Client: The target is the HNH nuclease domain-containing protein from Candidatus Pacearchaeota archaeon.
Target sequence: MKKCSKCKIKKNLSDFYRCRSSKDGHKGVCKECENKYFQNTREKRLEYSKQYYIDNGEKAKQYYEDHKEEILLYKKQYYESHKEKKKQYAKKYREIHKEEIKLKKRQYEESHREQINQHIRFKLENNINIKIGLYLRNRLRDALKGNFKSGSAVRDLGFVSGNAIENVKLWLEQQLYFIPEANERTTWENYGKLWHIDHIIPLCNFDLSDPKQLKKACHWFNLRPLWVKENLSRNNKIDLLK
Starting binder, a 74-residue minibinder: MKKFTKEEISLFFEAAFLMFQKIYASIKGPKERKRMEKLYFELMDLYDRLPDNDDFDGMYEKIEELEKIMERIR

Modelled complex:
Amino acid sequence: MKKCSKCKIKKNLSDFYRCRSSKDGHKGVCKECENKYFQNTREKRLEYSKQYYIDNGEKAKQYYEDHKEEILLYKKQYYESHKEKKKQYAKKYREIHKEEIKLKKRQYEESHREQINQHIRFKLENNINIKIGLYLRNRLRDALKGNFKSGSAVRDLGFVSGNAIENVKLWLEQQLYFIPEANERTTWENYGKLWHIDHIIPLCNFDLSDPKQLKKACHWFNLRPLWVKENLSRNNKIDLLK
Amino acid sequence: MKKFTKEEISLFFEAAFLMFQKIYASIKGPKERKRMEKLYFELMDLYDRLPDNDDFDGMYEKIEELEKIMERIR
Repeated sequence: MKKCSKCKIKKNLSDFYRCRSSKDGHKGVCKECENKYFQNTREKRLEYSKQYYIDNGEKAKQYYEDHKEEILLYKKQYYESHKEKKKQYAKKYREIHKEEIKLKKRQYEESHREQINQHIRFKLENNINIKIGLYLRNRLRDALKGNFKSGSAVRDLGFVSGNAIENVKLWLEQQLYFIPEANERTTWENYGKLWHIDHIIPLCNFDLSDPKQLKKACHWFNLRPLWVKENLSRNNKIDLLK
Repeated sequence: MKKFTKEEISLFFEAAFLMFQKIYASIKGPKERKRMEKLYFELMDLYDRLPDNDDFDGMYEKIEELEKIMERIR
């Protein structure tokens, strides 16, 4: 019997991980306490790794590569150790809460019916790519007033890599966000109604007669989704030039 | 030595541009806006100079340059 230094409960030695440097060959904290600490800190450790990478570019990349096998092993150990227990718990939970699950399933289907219909419309509307392309071409054409060669530049921007509109979609999709004031998340189904595509650096801040600046101004890295009501006090004069 | 795929490099640049976005949106002064617009040009120029997947030394150099630009953003 050994007392865990964290929970203070006496447990069998088998409830403690082995530790060669310890007097009794076992760690002072029980397996349960160590597993709880590991789970409780998981999200914090992930966030620390992401922020460290952003702040220290090359060093963070090297740290990940040096510890890649360890990181993957942790993921594998966590999955394997919890897989069967979660499966059995889920089965037991479903039996005990059968009527509650029925009710929640019905509520989910009713509350998501409009979202499901919007998703179907989004999938069936082949025109979302056309809408994006037309919007961006119109914004560029308006910014290029007085430049008669703008048409070919617009086509080159949209289509040099063959999937520029798809890159715009993928870029915007990772930035879609929940708008607390509308109690709604930005989605492609509500594009144009809830949110629009915004140029982060306004097009007027570039010298669009310079081909290099034109390319940078129109690149998908200069785009974000923006709630239509975001700029109620100052917004429409500057944002209309976008 | 491990090869960096185009997808791995793209994630680094995506993170950098998202960070740029957040900082740029909060700036009010025209001098600081101009400084950040110059940093956007530097990031884009670096992105445009990314080598093909087979140039490992070139990719490491670009990641190092990216790190230096990101230090100046903070």
The structures here are computed, and the binding changes are a model's predictions, not laboratory observations. Trial 1 combines two mutations, F13M and Y47M. What do the old residues touch?

Consultant: Phe13, on the binder's first helix, only grazes the target's Phe221. Tyr47, on the second helix, packs against that same Phe221. The predicted effect of the pair is negative, so the starting design remains the best design so far. Met13 still just grazes Phe221, while Met47 reaches both His219 and Phe221 as the binder settles into a slightly different pose. The extra contact does not rescue the design. Perhaps flexible methionines replace aromatic rings poorly beside Phe221, but the pair cannot be split.

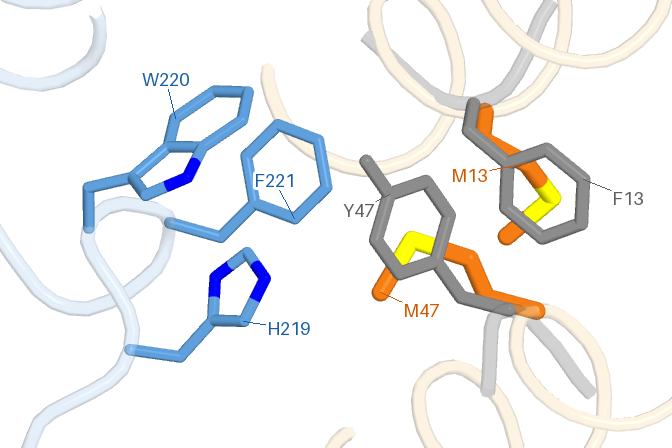
F13M and Y47M in close-up, with the old side chains gray, the new ones orange, and the target's His219, Trp220 and Phe221 blue. Only one of the repeated predictions is pictured each time, with dashes for its possible hydrogen bonds; the description keeps to bonds found in a majority of the models.

Client: Trial 2 returns to the starting design and makes Y40T and Y60R. Where do those tyrosines sit?

Consultant: Tyr40 is in the middle of the second helix. It packs on the target's Ile201, Phe206, Lys216 and Asn222, and its side chain hydrogen-bonds to the backbone of Lys216. Tyr60, on the third helix, has no lasting contact with the target. By the model, this double mutant is far less likely to bind, and it is not carried forward. The model cannot place it reliably, so there are no new contacts to read. Threonine is much smaller than tyrosine and has no ring to cover those four residues, which is a likely part of the problem, though Y60R came along with it.

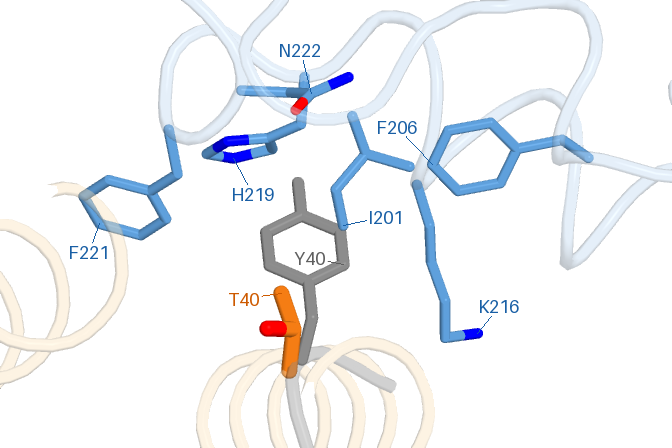
Y40T, with the variant laid onto the earlier design's pose, near the target's Ile201, Phe206, Lys216, His219, Phe221 and Asn222.

Client: Trial 3 pairs F12V with A15W, both on the first helix and again on the starting design. What is at stake there?

Consultant: Phe12 packs on the target's Tyr53, away from the main cluster of contacts. Ala15 touches nothing on the target. Predicted affinity falls, and the best design so far is unchanged. Val12 loses the Tyr53 contact, Trp15 finds no steady partner despite its size, and the pose shifts. The smaller valine may simply be too short to keep the old contact, but the bulky tryptophan could equally be to blame.

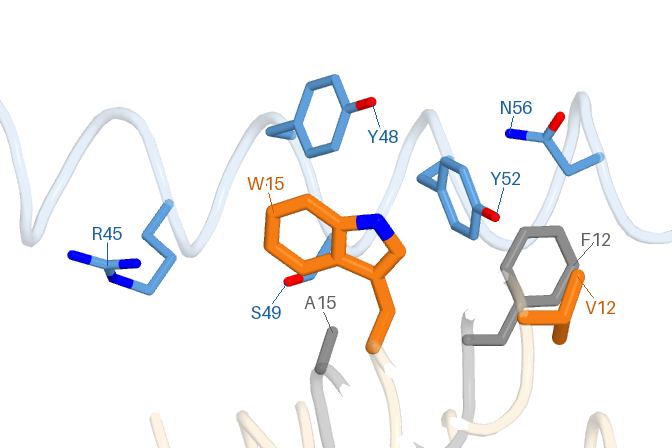
F12V and A15W, with the old binder laid onto the new pose, near the target's Arg45, Tyr48, Ser49, Tyr52 and Asn56.

Client: Trial 4 is a single mutation, L18P. What does the leucine do?

Consultant: Leu18 is on the face of the first helix that meets the target, where it packs on Trp171 and Gln175. The mutation is predicted to be very harmful, and the leucine stays. No trustworthy pose emerges for the variant. Proline cannot supply the backbone hydrogen that a helix normally uses for bonding, so it probably disturbs the helix as well as removing a greasy side chain.

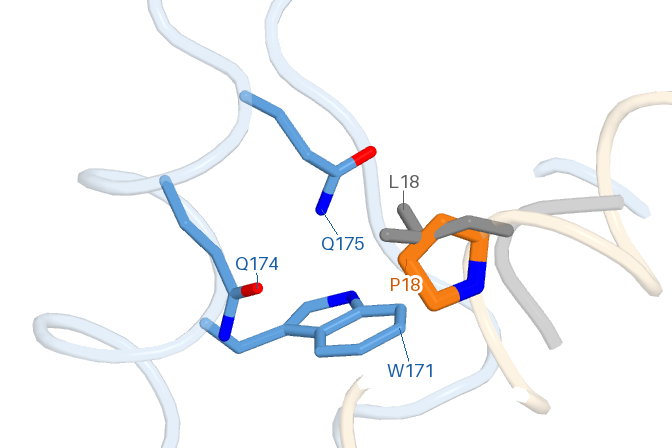
L18P, with the variant laid onto the earlier design's pose, near the target's Trp171, Gln174 and Gln175.

Client: Trial 5 comes back to position 40 with Y40S, alongside E8V. Does Glu8 have a role at the interface?

Consultant: None that shows: Glu8, early in the first helix, has no steady target contact. Tyr40 has the same broad packing and hydrogen bond described before. The predicted effect is strongly negative, and the starting design still leads. Once more the model gives no dependable placement. Serine, like threonine, is small and lacks a ring. Both small replacements at 40 fail badly in the predictions, each with a different companion mutation, which makes the loss of Tyr40 the likelier cause without proving it.

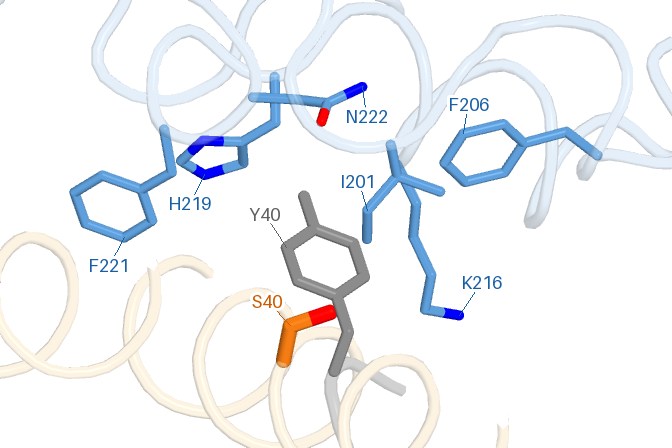
Y40S in close-up near the target's Ile201, Phe206, Lys216, His219, Phe221 and Asn222.

Client: Trial 6 makes E64R, a charge reversal on the third helix. Is anything on the target within its reach?

Consultant: No, Glu64 has no steady contact with the target. The model calls the mutation harmless: predicted binding is about the same, and without a gain the variant is not adopted. Arg64 makes no target contact either, although the pose moves a little. A side chain this far from the target probably has little direct say in binding.

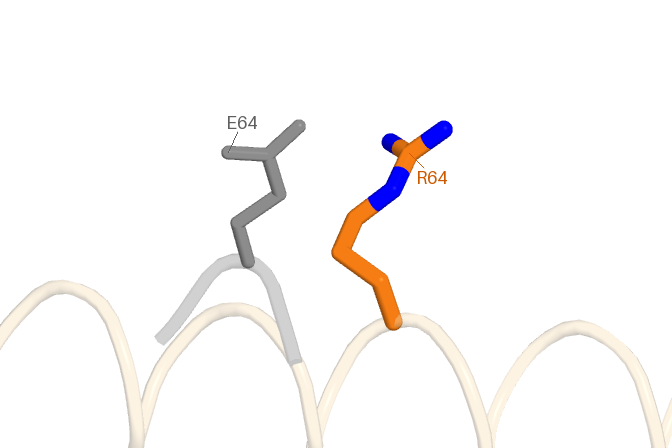
E64R, with the old binder laid onto the new pose and no target residue close enough to be drawn.

Client: Trial 7 combines M19D on the first helix with Y60W on the third. What do Met19 and Tyr60 contribute?

Consultant: Neither has a steady contact with the target. The pair is predicted to be helpful, so it becomes the best design so far, and the following trials build on it. Yet Asp19 and Trp60 do not make steady target contacts either; only the pose shifts. The contacts do not explain the gain, and nothing shows which of the two mutations matters.

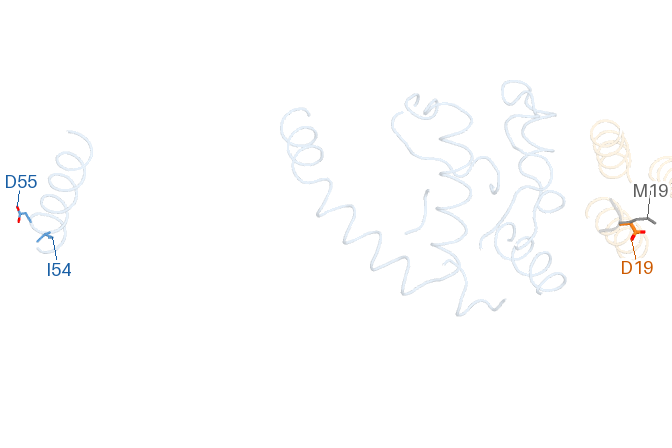
M19D in close-up near the target's Ile54 and Asp55.

Client: Trial 8 starts from that new best design and makes M44D. What surrounds Met44?

Consultant: Met44, on the second helix, packs on the target's Lys216, His219 and Phe221. With aspartate there, the design is far less likely to bind, by the model, and Met44 is kept. Asp44 does form a salt bridge with Lys216 and still packs against it, but the contacts with His219 and Phe221 are gone. A likely reading is that one added charge pair does not repay the loss of a larger, greasy side chain.

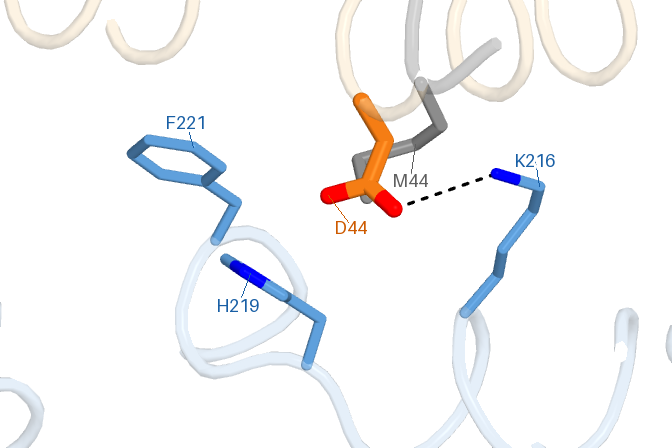
M44D in close-up near the target's Lys216, His219 and Phe221.

Client: Trial 9 makes F17Y and F41M together. Which parts of the target do these phenylalanines cover?

Consultant: Phe17, on the first helix, packs on Trp171 and Phe221. Phe41, on the second, packs on Phe206, Gln213 and Lys216. Predicted affinity falls, and the best design so far keeps both phenylalanines. Tyr17 and Met41 touch the same target residues as their predecessors, with a small change of pose, so the contact lists do not account for the drop. Nor can it be assigned to one mutation.

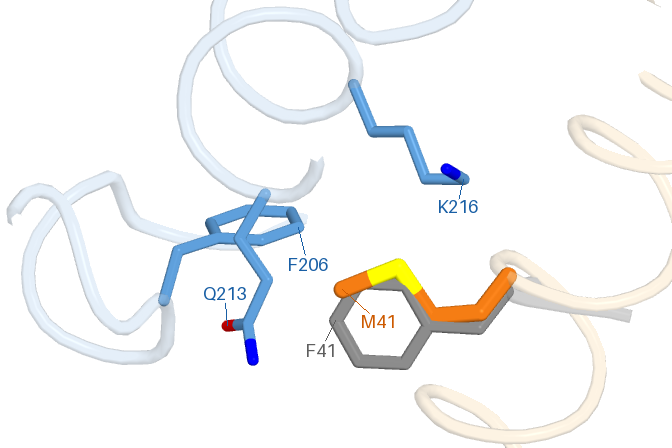
F41M in close-up near the target's Phe206, Gln213 and Lys216.

Client: Trial 10 is Y24M alone. What would methionine be replacing?

Consultant: An aromatic side chain on the first helix that packs on the target's loop residues Ile200 and Ile201. The predicted effect is sharply negative, and Tyr24 remains. The variant has no pose firm enough to interpret. Methionine is also greasy, so hydrophobic character alone is apparently not enough; the ring of tyrosine seems to matter here.

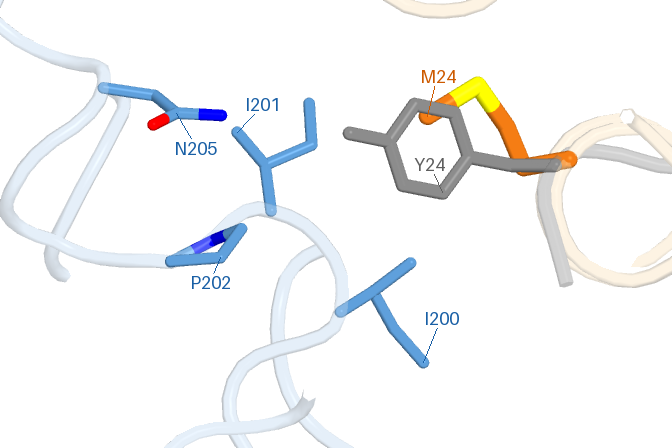
Y24M, with the variant laid onto the earlier design's pose, near the target's Ile200, Ile201, Pro202 and Asn205.

Client: Trial 11 puts two arginines on the first helix, F17R and A25R. What are their surroundings?

Consultant: Phe17 sits against Trp171 and Phe221, as before, while Ala25 lightly brushes the target's Arg224. The double mutant is predicted to be severely harmful, and it is dropped. Its position on the target cannot be modelled with confidence. Arg17 would put a positive charge where an aromatic ring had packed, and Arg25 would bring one near another arginine. Either could hurt, and the trial does not separate them.

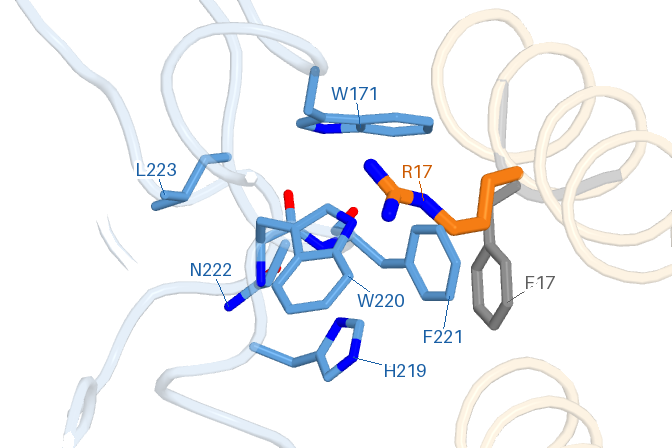
F17R, with the variant laid onto the earlier design's pose, near the target's Trp171, His219, Trp220, Phe221, Asn222 and Leu223.

Client: Trial 12 returns to position 44, this time with M44F. What does the methionine hold at this point?

Consultant: The same three target residues as before: Lys216, His219 and Phe221. The model rates the phenylalanine variant more likely to bind, and it takes over as the best design so far. Phe44 keeps all three contacts and adds Lys215, with a shift in pose. A broad aromatic side chain probably covers this patch better than methionine does.

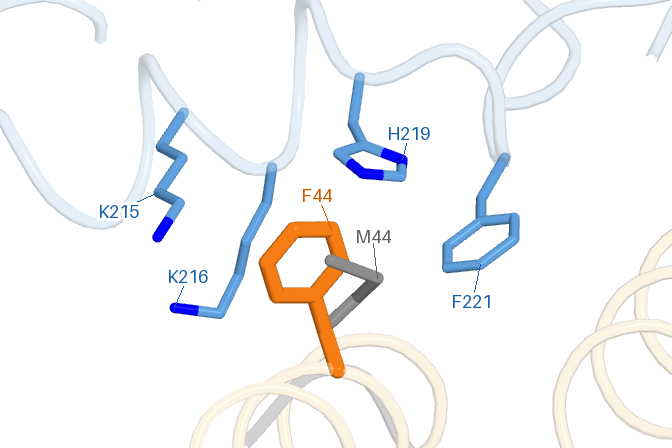
M44F in close-up near the target's Lys215, Lys216, His219 and Phe221.

Client: Trial 13 builds on that design with A15M. Does Ala15 touch the target now?

Consultant: It still has no steady target contact. Predicted binding barely changes, so Ala15 stays. Met15 does not reach the target either, though the pose adjusts. The added bulk apparently buys nothing at the interface.

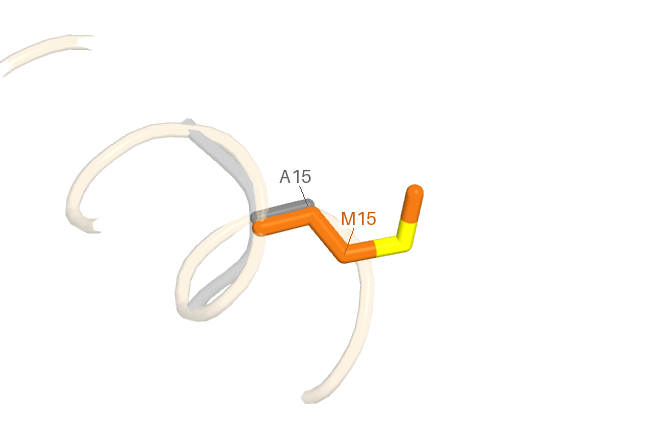
A15M in close-up, with no target residue close enough to be drawn.

Client: Trial 14 is Q21Y. What is the glutamine doing?

Consultant: Gln21, on the first helix, packs on Ile200, and its side chain hydrogen-bonds to the backbone of Phe221 and Leu223. The mutation is predicted to be harmful, leaving the best design so far as it was. Tyr21 still packs on Ile200, adds Gln175 and Arg224, and hydrogen-bonds to Arg224; elsewhere, the binder's Glu14 gains packing on Phe221. What disappears is the pair of backbone hydrogen bonds, and the new contacts seem not to make up for it.

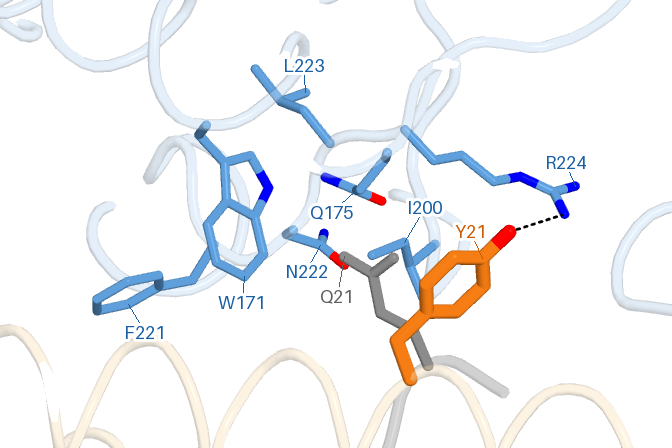
Q21Y in close-up near the target's Trp171, Gln175, Ile200, Phe221, Asn222, Leu223 and Arg224.

Client: Trial 15 makes E71R, near the end of the third helix. Does Glu71 meet the target?

Consultant: It has no steady contact there. The change is predicted to be neutral, and Glu71 is retained. Arg71 also stays clear of the target, while the pose shifts somewhat. As at position 64, distance from the target probably explains why reversing the charge matters so little.

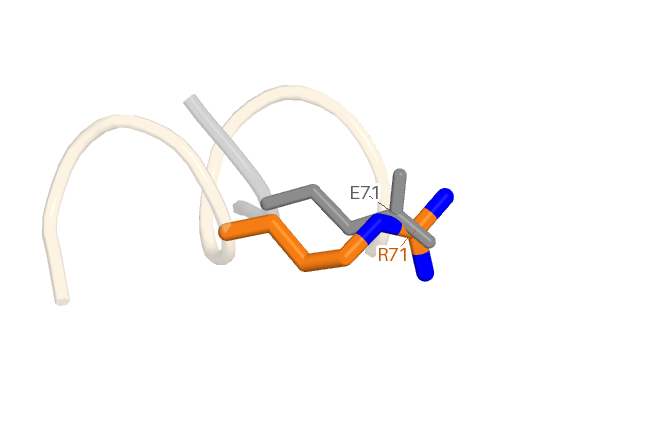
E71R in close-up, with no target residue close enough to be drawn.

Client: Which design comes out best overall?

Consultant: The one carrying M19D, Y60W and M44F, which is predicted to bind better than the starting design.
Final binder sequence: MKKFTKEEISLFFEAAFLDFQKIYASIKGPKERKRMEKLYFELFDLYDRLPDNDDFDGMWEKIEELEKIMERIR

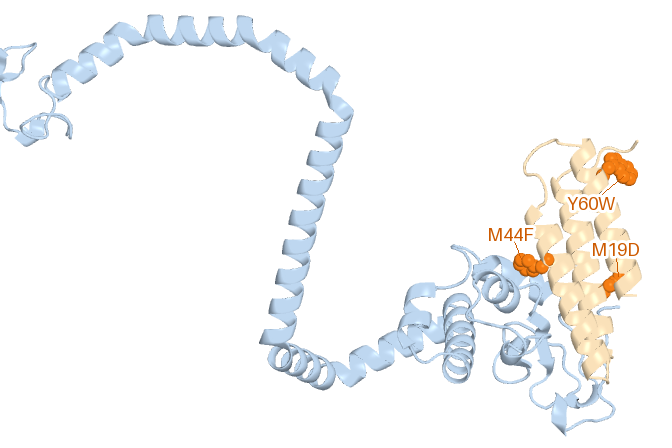
The whole final complex, with the target pale blue, the binder pale orange, and the side chains that differ from the start shown as orange spheres.

Client: What does this target want from a binder?

Consultant: The predictions favor two helices that lay aromatic and greasy side chains over the target's Trp171, Ile200, Ile201, Phe206 and Phe221. Tyr24 has the clearest case for an aromatic ring, since methionine alone is predicted to fail there. Position 44 favors phenylalanine over methionine, and either over aspartate. Leu18 suits its place against Trp171 and Gln175, and proline should be avoided there.

Tyr40, Phe17, Phe41 and Tyr47 also look worth keeping, but with less certainty, because every mutation tried at them came with another. Small residues at 40 and arginine at 17 belong to the pairs with the heaviest predicted losses.

Polar side chains have their place too. Gln21 is favored over tyrosine, probably for its hydrogen bonds to the target's backbone. Glu37 hydrogen-bonds to Asn205, while Asp45 and Asp48 form salt bridges with Lys216 and Lys215. Those three are sensible to keep, though no trial tests them. An acid is not welcome everywhere near the lysines, as M44D shows.

Away from the interface, A15M, E64R and E71R change little in the predictions. The M19D and Y60W pair is favored, for reasons its contacts do not reveal.